User: How can a small helical binder cover exposed hydrophobic side chains while satisfying the charges and backbone groups around them? That is the problem on this molybdopterin synthase sulfur carrier subunit from a Verrucomicrobiota bacterium.

Target: MKSYKHNLANPLTSILSPSEAERRTNTNTMRIRVQFHAQLRDLVGMRELDVDIAEGATVHDLLEKIYAQQPALRPHNKSILIGVGVEFVDRNYKLKPGEEIAIMPPVQGG

Starting binder: EEEALRAIIPVIYRYFGADPEELEDPKTRILYIKRFKRSGISKERLAAAIGDPEDVDRVLKYLRAV

The predicted pose of the binder on its target:
Amino acid sequence: MKSYKHNLANPLTSILSPSEAERRTNTNTMRIRVQFHAQLRDLVGMRELDVDIAEGATVHDLLEKIYAQQPALRPHNKSILIGVGVEFVDRNYKLKPGEEIAIMPPVQGG
Amino acid sequence: EEEALRAIIPVIYRYFGADPEELEDPKTRILYIKRFKRSGISKERLAAAIGDPEDVDRVLKYLRAV
């Protein structure tokens, strides 16, 4: 009856630190509502999509998440317009929590 | 101004193919108008699509402000 189990594996080595566990639980995300417009609605088969994304993410990061779910949209990456409120923004725009993002095709014309 | 919007909305349908429900949101209307400004459509083509000279003048003033 000489089992030595009082040292290593008990409390310290089997437990992640609280900070690392909290990082894994994704405490810094925000929800972005994406609205598809014009012919892009038919292309992706939906009018809107809610995306959970890290706080501090940019439009570029948002688009990459969308393309993972909607691959048909990726070939249009260079041409689509991204609207926030009443303004078009570039891919470097830093998203804010609760924002609604409009995705539109460009006007094709002369 | 509401009269300028009334004049430009039929043009938005004709050139952009937007569903009417997309244009119910004021913010969405402004984005479609700004997209339209970026398209490089000439004032002459816009005037022809609108028709009424007073409506053309209202729309052009509105587009300059937006």

Reply: The site combines greasy strand residues with loops and charged side chains. Every structure and outcome here is computed, with no binding measured.

User: In the binder's third helix, L31 packs against target G83, V86, E87, F88 and M104. Binder R35 lies against L81, F88, M104, P105 and V107, hydrogen-bonding to P105's backbone. Does L31G with R35Q improve predicted binding, or is it a liability?

Reply: It's a large predicted liability, leaving no reliable bound arrangement. Glycine removes a hydrophobic side chain and can destabilize helices, but neither substitution can be blamed individually.

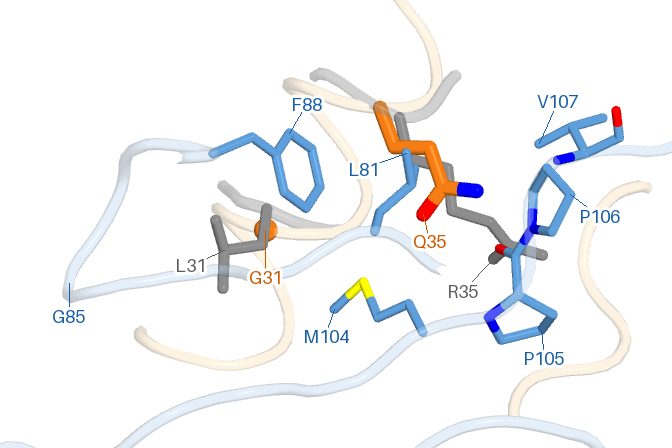
L31G and R35Q overlaid on the earlier pose near target F88, M104 and P105, with old side chains gray, new ones orange and target residues blue. Only one of the repeated predictions is pictured each time, with dashes for its possible hydrogen bonds; the text counts only contacts that most of the models share.

User: Would L31V alone, at that hydrophobic patch, bind better or worse?

Reply: Much worse, by prediction, with no dependable docking. Valine probably lacks leucine's reach and suits a helix less well.

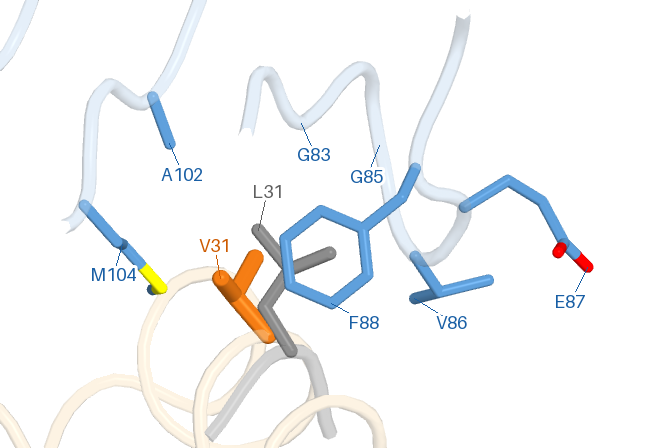
L31V overlaid on the earlier pose near target V86, F88 and M104.

User: The binder's F36, also in helix three, has no steady target contact. What's the verdict on F36L?

Reply: Favorable: stronger predicted binding, making this the best design so far. Leucine only grazes target V107, which hardly explains the gain; the helix may sit better within the binder.

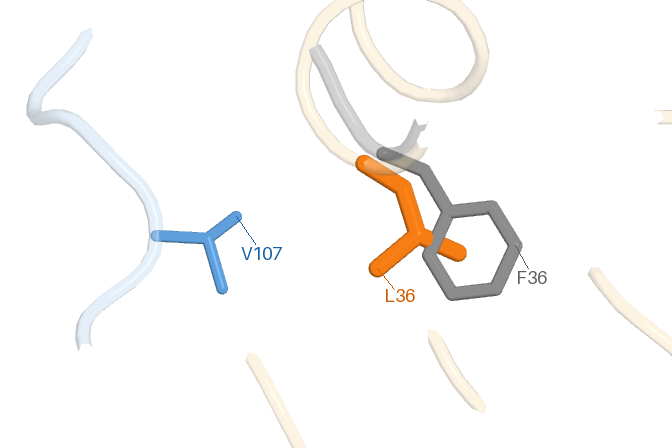
F36L beside target V107.

User: Binder Y32 packs against target H37 and M104 and hydrogen-bonds to A38's backbone. True or false: Y32F weakens predicted binding.

Reply: True, and greatly; no convincing complex emerges. Only the hydroxyl is removed, suggesting that this polar tip helps seat the ring.

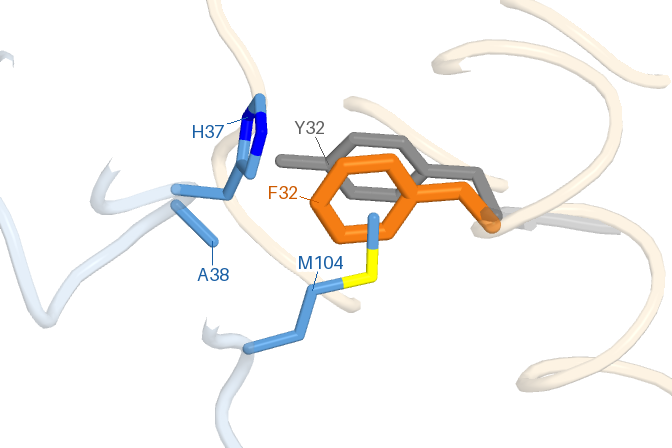
Y32F overlaid on the earlier pose near target H37, A38 and M104.

User: F16, in the binder's first helix, rests on target V107, while L31 covers the hydrophobic patch. With F16V and L31Y, is the complex more or less stable?

Reply: Far less stable in the prediction, with no trustworthy placement. Tyrosine may crowd the patch, or valine may leave a gap; the pair doesn't distinguish these.

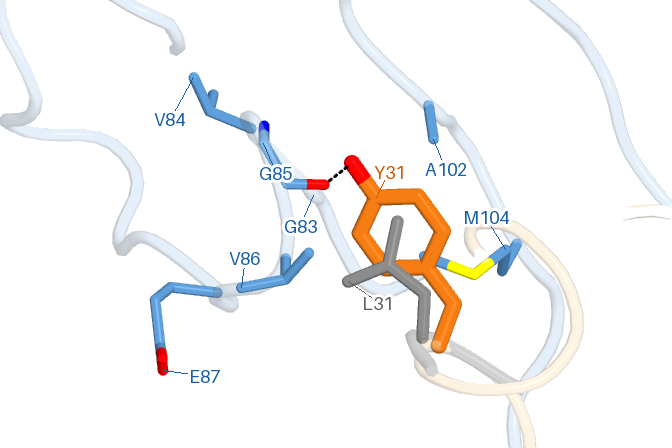
L31Y near target G83, V86 and M104.

User: E22, in the binder's second helix, packs against target H37 and R41, hydrogen-bonds to H37 and A38's backbone, and forms a salt bridge with R41. Does E22T help or hurt?

Reply: It sharply hurts predicted binding. Threonine makes just a hydrogen bond to R41, and binder Y32 trades its bond to A38 for one to H37. A short, neutral side chain apparently cannot sustain glutamate's network.

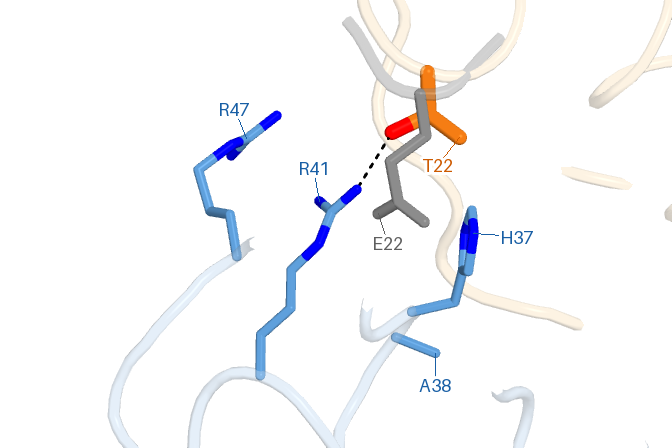
E22T near target H37, A38 and R41.

User: I'm considering ordering L31E, where leucine meets target V86, F88 and M104. Does it bind better or worse than the best design so far?

Reply: Far worse, computationally, with no credible binding pose. Burying a carboxylate there probably means shedding water without gaining a compensating partner.

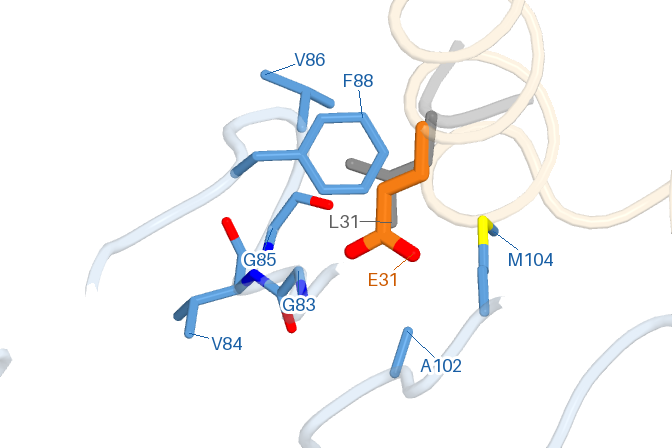
L31E overlaid on the earlier pose near target V86, F88 and M104.

User: Binder R35 now touches target L81, F88, M104 and V107 and hydrogen-bonds to P105's backbone. What's the verdict on R35N?

Reply: Highly favorable: much stronger predicted binding, so it joins F36L in the best design so far. Asparagine keeps L81, F88 and the P105 bond. Elsewhere, binder Y15 gains a backbone hydrogen bond with target Q108, binder F16 reaches P106, and binder D19 pairs with R47. A compact amide plausibly satisfies the backbone without confining a long, charged chain among hydrophobic groups.

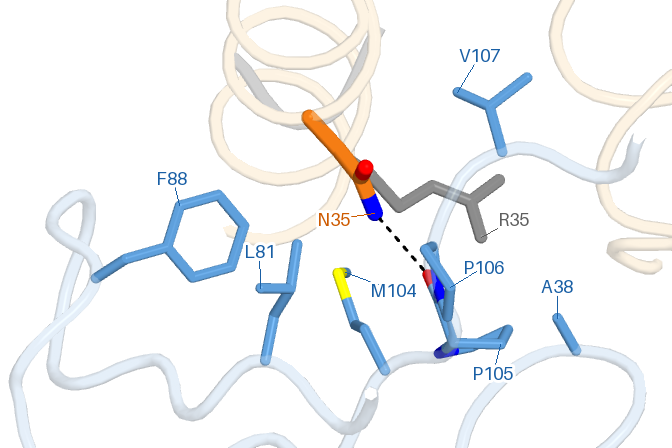
R35N near target L81, F88 and P105.

User: Binder I30, in helix three, leans on target V86. True or false: I30E weakens binding.

Reply: False; predicted binding barely shifts, and I30 stays. Glutamate also packs on V86, presumably using its methylenes while its charge remains in water.

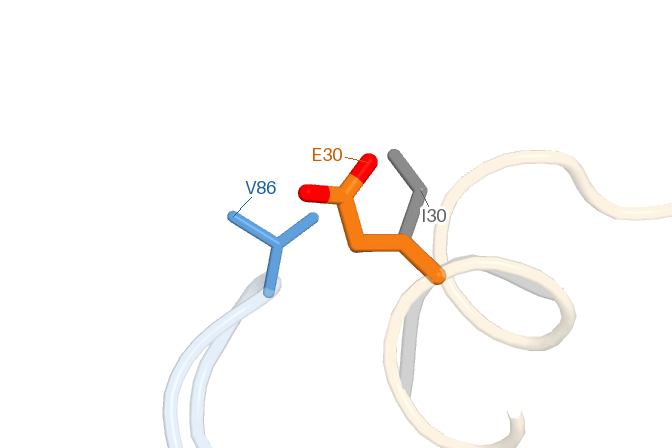
I30E beside target V86.

User: Binder L36 just brushes target V107. Would L36A make the complex more or less stable?

Reply: Much less stable, as modelled. Alanine has no steady target contact, but neither did phenylalanine, so contacts explain little. Leucine's size may suit the binder's internal packing better than either.

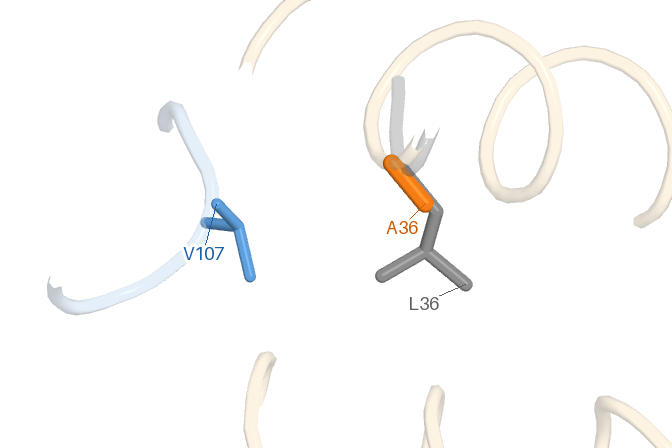
L36A near target V107.

User: D19, in a binder loop, packs on target R41 and forms salt bridges with R41 and R47; L31 still fills its patch. Is D19Y with L31V an improvement or a liability?

Reply: A predicted liability. Tyrosine packs on R41 and hydrogen-bonds to target D42, but loses both salt bridges. Valine keeps V86, F88 and M104, losing G83 and E87. Unlike the earlier valine design, this one docks, perhaps helped by the intervening gains. Either substitution could account for the decline.

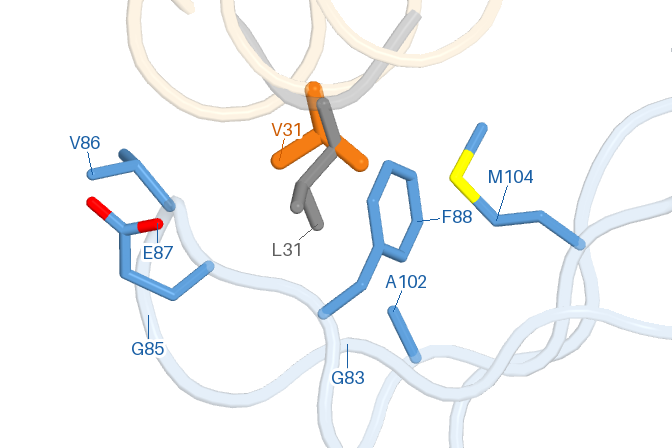
L31V near target V86, F88 and M104.

User: Y15, in the binder's first helix, packs on target V107 and shares a backbone hydrogen bond with Q108. Would Y15N bind better or worse?

Reply: Far worse; predicted binding drops steeply. Asparagine still touches V107, but the Q108 bond disappears. Since any residue offers that backbone, the ring probably matters by covering and positioning the target's tail.

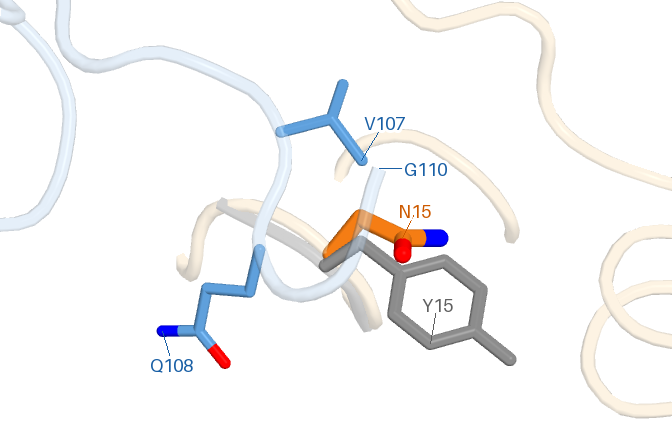
Y15N near target V107 and Q108.

User: Binder F16 contacts target P106 and V107, and L31 lies against V86, F88 and M104. What's the verdict on F16H with L31R?

Reply: Very unfavorable: much weaker predicted binding. Histidine retains only V107. Arginine hydrogen-bonds to target G85's backbone and touches A102 and M104, leaving V86 and F88. Charge likely suits this patch poorly, though histidine may contribute.

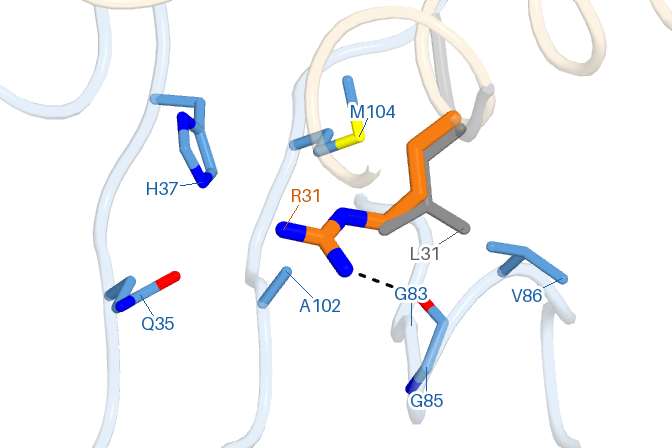
L31R near target G85, A102 and M104.

User: Binder E22 bonds to target H37 and A38 and pairs with R41. True or false: E22Q weakens binding.

Reply: True, it is predicted to weaken. Glutamine still packs on H37 and hydrogen-bonds to R41 and the backbone of the target's F36, but the salt bridge and original bonds to H37 and A38 vanish. Together with threonine, this suggests the carboxylate itself matters.

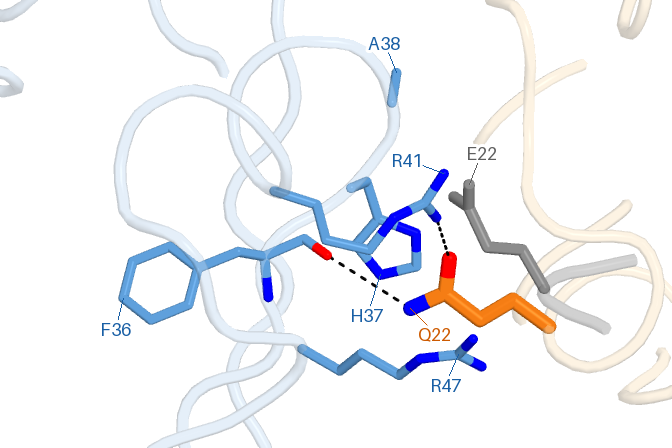
E22Q near target F36, H37 and R41.

User: In the binder's third helix, I30 touches target V86 and S39 touches V107. Would I30V with S39G make the complex more or less stable?

Reply: About equally stable by prediction, so neither is kept. Valine retains V86, while glycine only skims V107. Both positions seem peripheral, although opposing effects could cancel.

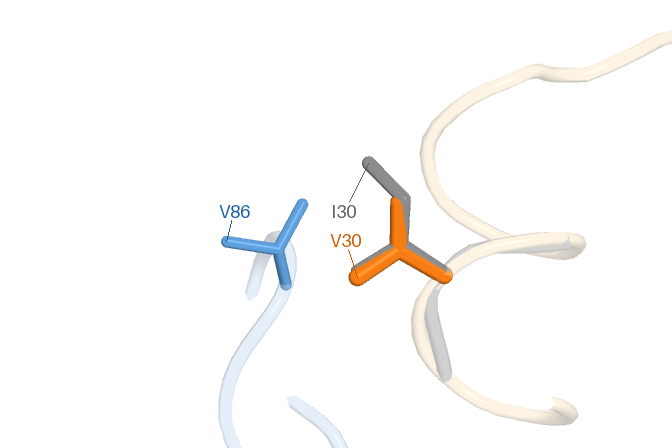
I30V beside target V86.

User: Does F16L, replacing the binder ring against target P106 and V107, improve binding or impair it?

Reply: Neither; it's predicted to be neutral, and F16 stays. Leucine keeps V107, which may be enough. Binder Y15's bond to target Q108 disappears here too, so losing that bond alone is unlikely to explain Y15N.

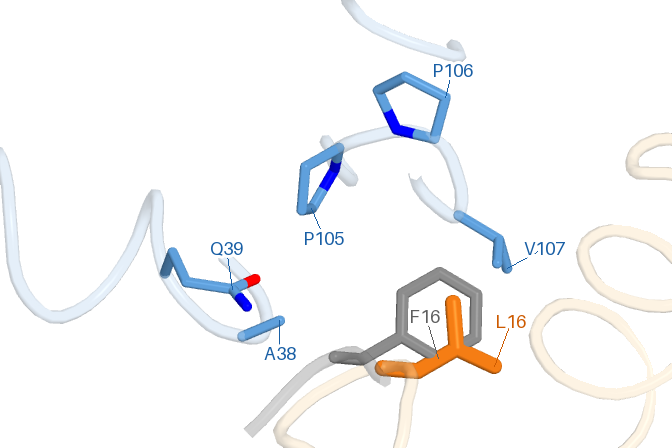
F16L near target P106 and V107.

User: E2 in the binder's first helix and L60 in its fifth make no steady target contacts. Would E2P with L60Y bind better or worse?

Reply: Better; predicted binding improves, and both are kept. Neither new residue steadily touches the target, so contacts offer no explanation. An effect on the binder's fold is possible, with neither substitution isolated.

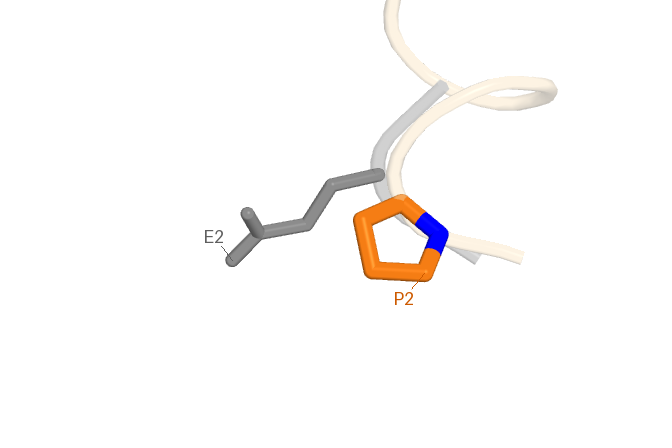
E2P, with no target residue close enough to be drawn.

User: Which design is best overall?

Reply: The one carrying E2P, R35N, F36L and L60Y. It has a confidently modelled interface and is predicted to bind far better than the start.

Final binder: EPEALRAIIPVIYRYFGADPEELEDPKTRILYIKNLKRSGISKERLAAAIGDPEDVDRVYKYLRAV

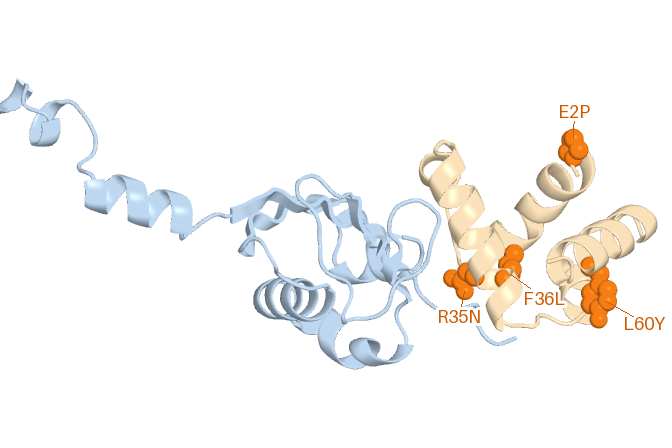
The final complex, with the target pale blue, the binder pale orange and side chains that differ from the start as orange spheres.

User: What does this target want from a binder?

Reply: The predictions favor leucine at binder position 31, against target V86, F88 and M104; every design replacing it fares worse. They favor compact, neutral N35 bonding to target P105's backbone, and tyrosine at binder position 32, although its hydrogen bond to target A38 is absent from the final model.

On the polar side, they favor binder E22's carboxylate against target H37, A38 and R41. Binder D19 and E21 add salt bridges to the target's arginines, though neither is varied alone. Near target V107, they favor the ring of binder Y15 and either phenylalanine or leucine at position 16. Binder position 36 does best with leucine despite minimal contact, while position 30 tolerates variation.

The predictions argue against shrinking or charging binder L31, neutralizing E22, removing Y32's hydroxyl, replacing Y15 with a small polar residue, or trimming L36 to alanine.